A binder for this site on the bacterial cation tolerance protein CutA faces a mixed chemical problem. Acidic and basic side chains lie among nonpolar patches and exposed loop backbone, so covering the greasy surface also means accommodating polar groups that would otherwise face water.

Target sequence: MENRPIIVFITAPSNEIGKKIATTLVEGKLAACVNILGPVSSIYAWEGKICDDEEVLLIAKSRSGLFENQLIPAVKAIHPYEIPEIIALPVAMGLNSYLDWVLRETETDITGSPGE

Starting antibody Fv: VH: EVQLVESGGGLVQPGGSLRLSCAASGFNLGDYIMNWVRQAPGKGLEWVGEIIDVAGVTTTHYAESVKGRFTISRDDSKNSLYLQMNSLKTEDTAVYYCARQVEIKNSRGLKHFYFDPWGQGTTVTVSS VL: DIVMTQTPLSLSVTPGQPASISCKSSQSLTAPRGDIVLNWVLQKPGQSPQRLIYEGSNRFSGVPDRFSGSGSGTDFTLKISRVEAEDVGVYYCMQMDYLVTFGQGTKLEIK

This is the structural model for those sequences.
Amino acid sequence: MENRPIIVFITAPSNEIGKKIATTLVEGKLAACVNILGPVSSIYAWEGKICDDEEVLLIAKSRSGLFENQLIPAVKAIHPYEIPEIIALPVAMGLNSYLDWVLRETETDITGSPGE
Amino acid sequence: EVQLVESGGGLVQPGGSLRLSCAASGFNLGDYIMNWVRQAPGKGLEWVGEIIDVAGVTTTHYAESVKGRFTISRDDSKNSLYLQMNSLKTEDTAVYYCARQVEIKNSRGLKHFYFDPWGQGTTVTVSS
Amino acid sequence: DIVMTQTPLSLSVTPGQPASISCKSSQSLTAPRGDIVLNWVLQKPGQSPQRLIYEGSNRFSGVPDRFSGSGSGTDFTLKISRVEAEDVGVYYCMQMDYLVTFGQGTKLEIK
Repeated sequence: MENRPIIVFITAPSNEIGKKIATTLVEGKLAACVNILGPVSSIYAWEGKICDDEEVLLIAKSRSGLFENQLIPAVKAIHPYEIPEIIALPVAMGLNSYLDWVLRETETDITGSPGE
Repeated sequence: EVQLVESGGGLVQPGGSLRLSCAASGFNLGDYIMNWVRQAPGKGLEWVGEIIDVAGVTTTHYAESVKGRFTISRDDSKNSLYLQMNSLKTEDTAVYYCARQVEIKNSRGLKHFYFDPWGQGTTVTVSS
Repeated sequence: DIVMTQTPLSLSVTPGQPASISCKSSQSLTAPRGDIVLNWVLQKPGQSPQRLIYEGSNRFSGVPDRFSGSGSGTDFTLKISRVEAEDVGVYYCMQMDYLVTFGQGTKLEIK
């Protein structure tokens, strides 16, 4: 995917860890904005058991060019799960001025020319 | 074998500036989250901030007491961590430690973080 | 921020006697699946801090087995079954989930 707006879902075990991930992404220009929703019930199978955990869901607005080689490693470095939920969807449509803002806020020296 | 050594402490007046250094040996500093922790005379440990360097992206977090005045940086060519302290206050008087953040993965797929090693500390005195 | 509260702040113990240090957190430090995300750190006189206990109860290499950690949720305890002269120092609990915070410290002295 070229540098298009994406929505990234990240599950975190607590609001505090969610805030750390969110601030890391925004301050690192890996996301323009992160919403933290919670509490959520996470129901899943793990090691032969059905688990039911209270967690938070992060919804990050980012760009596709940062996902694989910058956003994922940055989250994994601080996330307490070895295999955290980090998944993305492309933005099919939106308010153009908002999407332009998302792209401006996620421009980094890593993905293109040095910042002006 | 793995070691951290702080330097650059000294006496400075309120409103002044000082830069602390932390030299790493036995490991590549850029592979780890690095932290500064301070201890005022006769007081407990207080976290100052961290620097996270992953995949060419650098982020920093700071304790509220130092935010806007202190800046953490690193220099990979010297394998060194820095703390730039501006607008110093008397309450910034402390021994300053650098610490490497490391992880232990448990059998349930969770990571637990701790500091190892700690440096020996460098003393900063801010007095008028 | 997660506030860590230690009691007592000072403890004077006769050699060979037990010691117990309490740490209470403002929020649960029990992660999903029951894992404990609390560390204990020791600072001996004139030295930098050193690691002691991780995950609430696991000793680091080189830590004597007279040290034990326990607790869950918001209440944690460090015990020394038989205090020795080398155990003198300040003991801190700490957490690293969001911004690192330490307890106030408990100074252990020998009577």

All structures and effects on binding here are a model's plausible predictions, not measurements. Numbering runs sequentially along each chain, without an antibody numbering scheme. Binder residues are marked VH or VL, and unmarked residues belong to the target. The parent sequence is the best design so far.

## Trial 1

VH Lys111 hydrogen-bonds to the backbone of Lys76, His79 and Pro80, while VL Tyr98 rests against Glu16, Lys19 and Lys20. Is arginine in place of VH Lys111, with phenylalanine in place of VL Tyr98, an upgrade over the parent sequence?

Result: No, it is a predicted downgrade. The complex cannot be modelled reliably, so contacts offer no explanation and neither swap can be singled out.

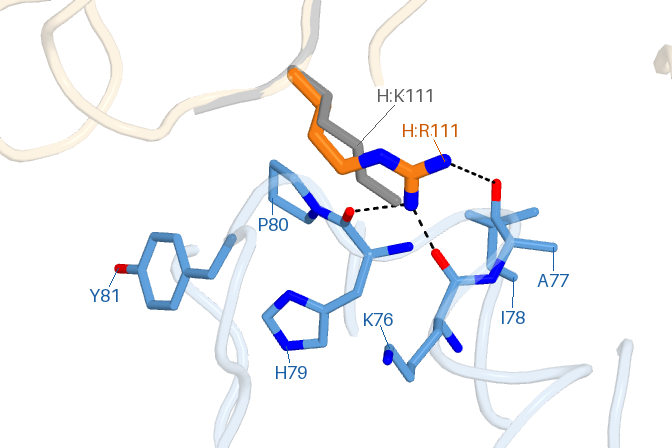
Arginine (orange) in place of VH Lys111 (gray), beside target residues Lys76 through Tyr81 (blue). Dashes in these pictures mark polar contacts in a single prediction; the text goes by what most predictions agree on, which may be fewer bonds.

## Trial 2

VL Asp97, in CDR-L3, leans on Ile17. Is serine in place of VL Asp97 an improvement or a regression?

Result: A large predicted improvement, and the swap is kept. Serine only grazes Glu16, Ile17 and Lys20, while VL Tyr98 gains a hydrogen bond to Thr23. A small, neutral side chain probably fits more easily here and avoids repelling Glu16.

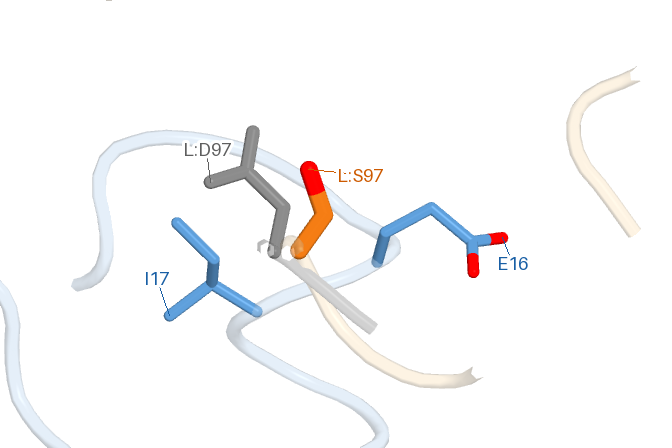
Serine in place of VL Asp97, near Glu16 and Ile17.

## Trial 3

VH Lys105 forms a salt bridge with Glu82, and VL Pro32 contacts Pro13 and Asp53. True or false: with threonine in place of VH Lys105 and glycine in place of VL Pro32, predicted binding falls below that of the parent sequence.

Result: False; predicted binding is better, and both swaps carry forward. Threonine only brushes Glu82, but glycine makes a backbone hydrogen bond with Pro13. Removing proline may free the loop to form it, though neither swap is tested alone.

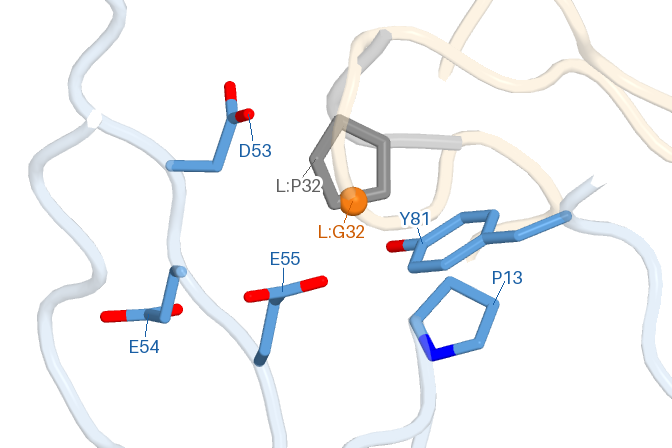
Glycine in place of VL Pro32, near Pro13, Asp53 and Glu55.

## Trial 4

VH Ala55 sits against Pro73, and VH Phe113 against Ile78. Does valine in place of VH Ala55, with serine in place of VH Phe113, improve binding?

Result: No, predicted binding declines sharply, and no dependable structure emerges. Lost aromatic packing or crowding near Pro73 could be responsible.

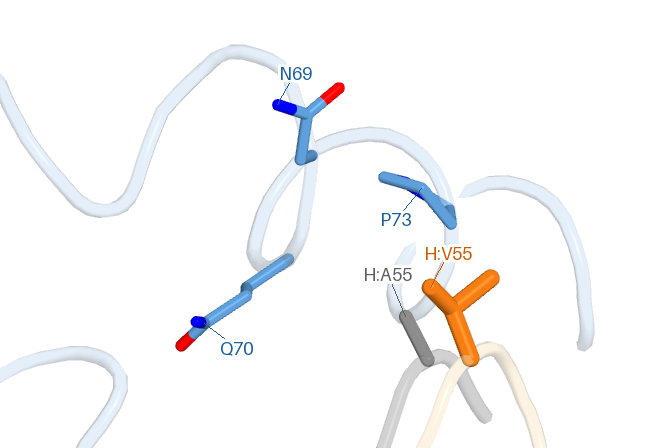
Valine in place of VH Ala55, near Asn69, Gln70 and Pro73.

## Trial 5

VH Arg108 skims Trp46, while VH Phe113 covers Ile78. Is phenylalanine in place of VH Arg108, with isoleucine in place of VH Phe113, an upgrade?

Result: No, it is a large predicted downgrade. The new phenylalanine meets Glu47, but isoleucine finds no lasting contact. Both pairs that remove VH Phe113 fare badly, suggesting that its ring is needed to reach Ile78.

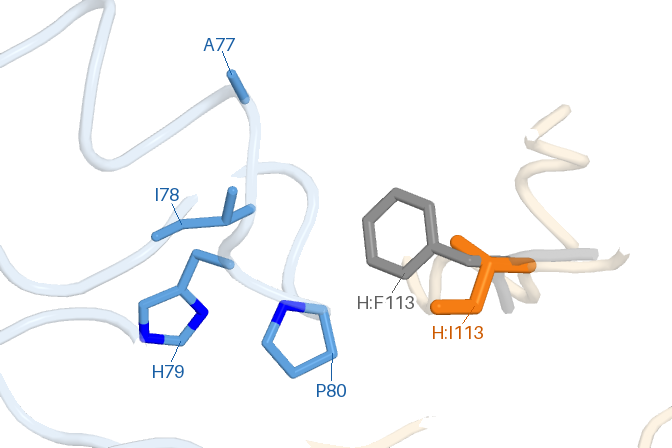
Isoleucine in place of VH Phe113, near Ala77 through Pro80.

## Trial 6

VL Val37 has no stable target contact, and VL Ser97 lightly touches Glu16, Ile17 and Lys20. Is leucine in place of VL Val37, with aspartate in place of VL Ser97, an improvement or a regression?

Result: A large predicted regression. Leucine scarcely reaches Ile17. Aspartate hydrogen-bonds to Ser14 and the Ile17 backbone but brings its negative charge beside Glu16, and VL Tyr98 loses Thr23. Repulsion plausibly outweighs the added bonds, consistent with trial 2.

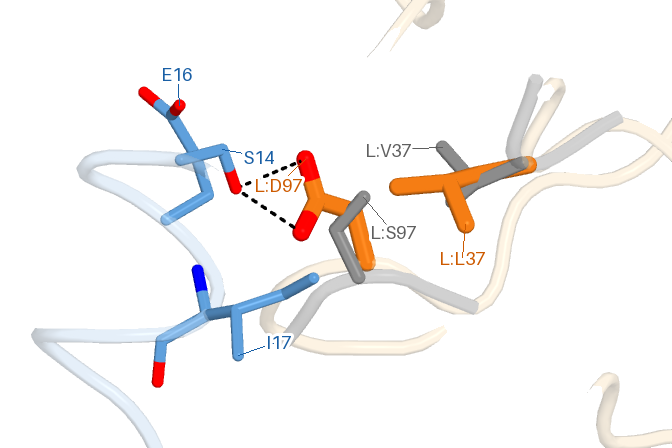
Aspartate in place of VL Ser97 and leucine in place of VL Val37, near Ser14, Glu16 and Ile17.

## Trial 7

VL Gly32 bonds to the Pro13 backbone. VL Tyr98 lies along Glu16, Lys19 and Lys20 and hydrogen-bonds to Thr23. True or false: alanine in place of VL Gly32, with phenylalanine in place of VL Tyr98, weakens predicted binding.

Result: False; predicted binding improves, and both swaps stay. Alanine keeps the backbone bond and adds packing against Pro13 and Glu55. Phenylalanine preserves the ring contacts, although its bond to Thr23 is gone, as are those from VH His61 to Thr23 and Thr24. The added packing may outweigh these losses.

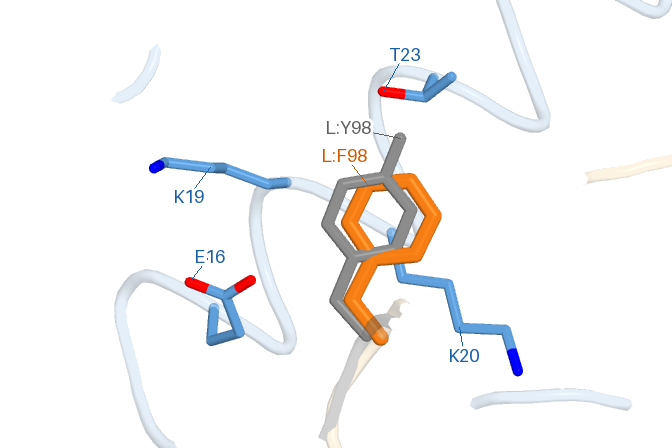
Phenylalanine in place of VL Tyr98, near Glu16, Lys19, Lys20 and Thr23.

## Trial 8

VL Ser97 now rests on Glu16. Does arginine in place of VL Ser97 improve on the parent sequence?

Result: No, predicted binding declines steeply. Arginine grazes Pro13, Ser14 and Ile17 without pairing with Glu16, and VL Ala32 loses its backbone bond. Its bulk probably displaces the neighbouring loop, so an opposite charge is not enough.

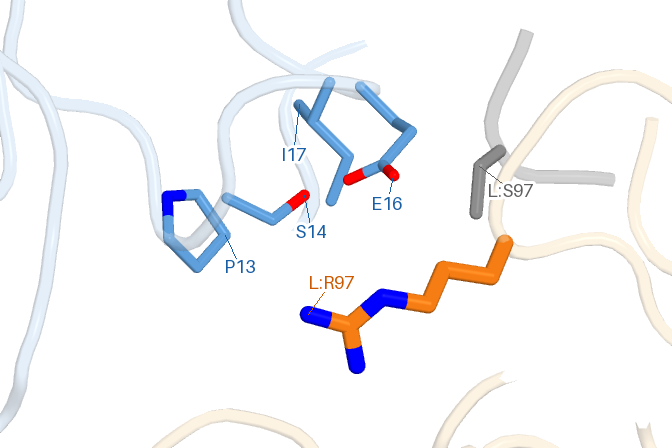
Arginine in place of VL Ser97, near Pro13, Ser14, Glu16 and Ile17.

## Trial 9

VH Gly56, in CDR-H2, makes no persistent target contact. Is aspartate in place of VH Gly56 an upgrade?

Result: No, it is a predicted sideways move, and glycine stays. Aspartate just reaches Ile110, apparently too marginal a contact to matter.

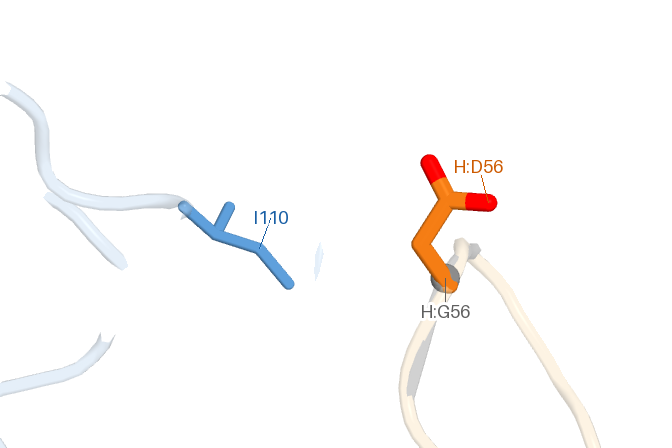
Aspartate in place of VH Gly56, near Ile110.

## Trial 10

VH Val57 nestles against Gly28, Leu30 and Gln70, and VH Leu110 against Tyr81. Is tyrosine in place of VH Val57, with valine in place of VH Leu110, an improvement or a regression?

Result: A predicted regression. Tyrosine retains only Leu30, the new valine contacts Pro80 and Tyr81, and VH Phe113 loses Ile78. The bulky tyrosine may shift the heavy chain, but either swap could contribute.

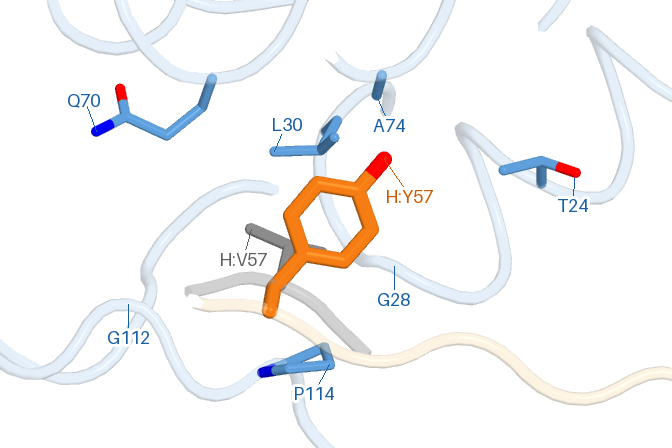
Tyrosine in place of VH Val57, near Gly28, Leu30 and Gln70.

## Trial 11

VH Lys111 bonds to the backbone of Lys76, His79 and Pro80 and lies against Pro80 and Tyr81. True or false: isoleucine in place of VH Lys111 weakens predicted binding.

Result: False; it is predicted to bind about as well, and the parent sequence stands. Isoleucine keeps the backbone-to-backbone bond with Pro80 and contacts Pro80, Tyr81 and Glu82. This packing seems to compensate for lysine's lost side-chain bonds.

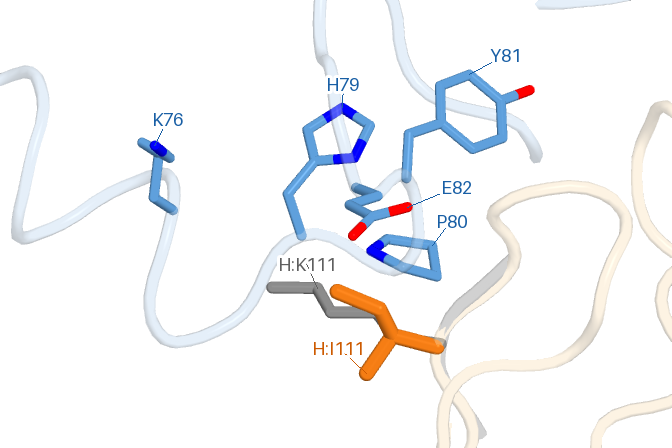
Isoleucine in place of VH Lys111, near Lys76 and His79 through Glu82.

## Trial 12

VH Val102, in CDR-H3, has no regular partner on the target. Does aspartate in place of VH Val102 improve binding?

Result: No, predicted binding is on a par, and valine is retained. Aspartate also stays clear of the target, which likely explains the tolerance.

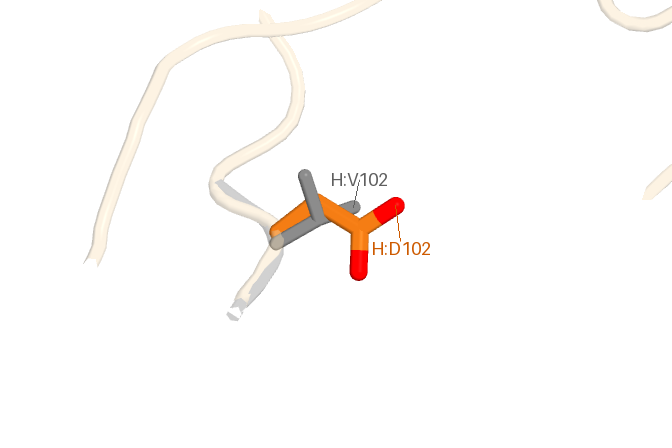
Aspartate in place of VH Val102, with no target residue close enough to show.

## Trial 13

VH Thr59 touches Thr24 and Glu27, and VL Arg33 leans on Tyr81. Is asparagine in place of VH Thr59, with valine in place of VL Arg33, an upgrade?

Result: No, it is a large predicted downgrade. The binder's placement is too uncertain to reveal why.

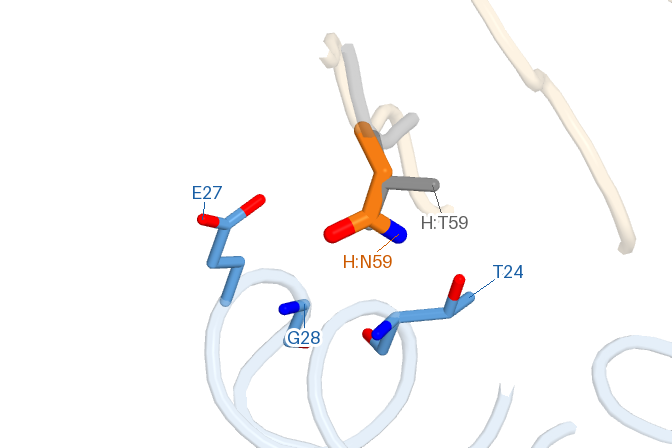
Asparagine in place of VH Thr59, near Thr24, Glu27 and Gly28.

## Trial 14

VL Ala32 bonds to the Pro13 backbone and contacts Glu55, while VL Arg33 meets Tyr81. Is tyrosine in place of VL Ala32, with tryptophan in place of VL Arg33, an improvement or a regression?

Result: A large predicted regression. Tyrosine hydrogen-bonds to Tyr44 and touches Asp53 and Tyr81, while tryptophan reaches Trp46 and Cys51. The Pro13 contacts disappear, suggesting that the two large rings pull CDR-L1 off its anchor.

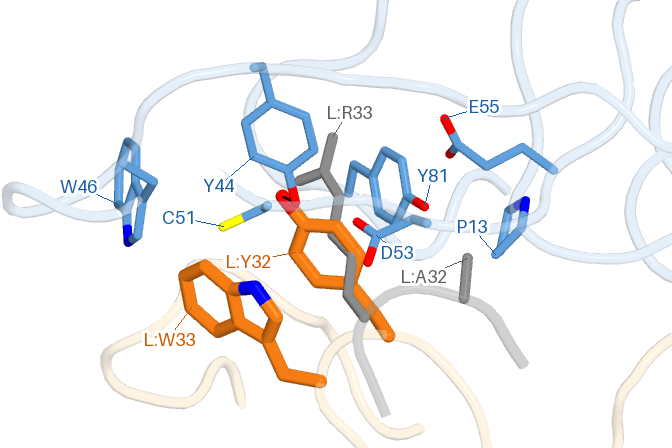
Tyrosine in place of VL Ala32 and tryptophan in place of VL Arg33, near Pro13, Tyr44 and Trp46.

## Trial 15

VL Asp35 makes only glancing contact with Pro80. True or false: leucine in place of VL Asp35 weakens predicted binding.

Result: False; predicted binding is better, and the swap is kept. Leucine packs against both Pro13 and Pro80, and VH His61 regains its hydrogen bond to Thr24. Two nonpolar proline rings likely suit a hydrocarbon better than a carboxylate.

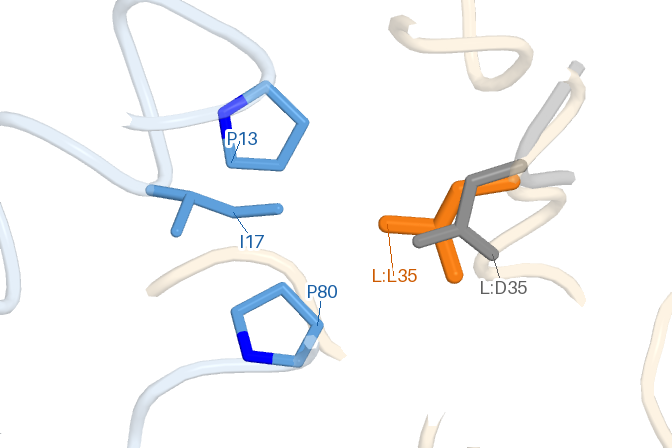
Leucine in place of VL Asp35, near Pro13, Ile17 and Pro80.

## The best design

The trial 15 design ranks highest, with predicted binding far better than the start and a confidently modelled interface. It carries VH Thr105, VL Ala32, VL Leu35, VL Ser97 and VL Phe98.

Final sequence: VH: EVQLVESGGGLVQPGGSLRLSCAASGFNLGDYIMNWVRQAPGKGLEWVGEIIDVAGVTTTHYAESVKGRFTISRDDSKNSLYLQMNSLKTEDTAVYYCARQVEITNSRGLKHFYFDPWGQGTTVTVSS VL: DIVMTQTPLSLSVTPGQPASISCKSSQSLTAARGLIVLNWVLQKPGQSPQRLIYEGSNRFSGVPDRFSGSGSGTDFTLKISRVEAEDVGVYYCMQMSFLVTFGQGTKLEIK

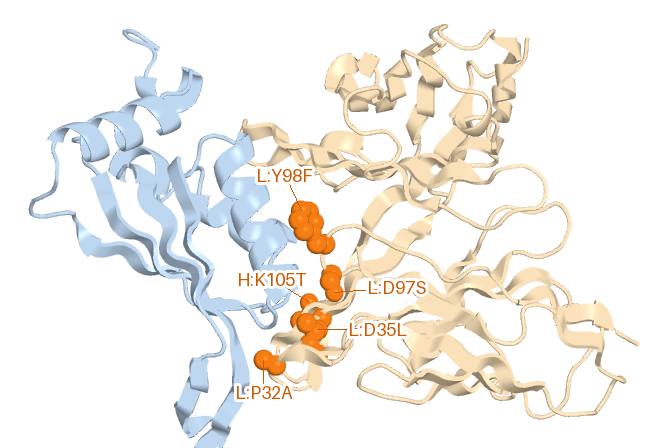
The final complex, with the target pale blue, the binder pale orange and side chains that differ from the start as orange spheres.

## What this target wants

The predictions most clearly favor a small, uncharged residue at VL 97 beside Glu16, and a nonpolar one at VL 35 between Pro13 and Pro80. Paired swaps also support a small residue at VL 32 that bonds to the Pro13 backbone, and phenylalanine at VH 113 against Ile78. An aromatic ring at VL 98 covers the helix from Glu16 to Thr23.

Elsewhere in the modelled interface, VH Gly109 and VH Lys111 pair with the backbone of Glu82 and Pro80, with isoleucine also tolerated at VH 111. Compact nonpolar residues in CDR-H2 cover Leu30, Pro73 and Ala74, and VH Glu50 forms an untested salt bridge with Lys20.

The predictions disfavor aspartate or arginine at VL 97. Less certainly, because these swaps come in pairs, they disfavor removing VH Phe113 or placing large rings at VL 32, VL 33 or VH 57.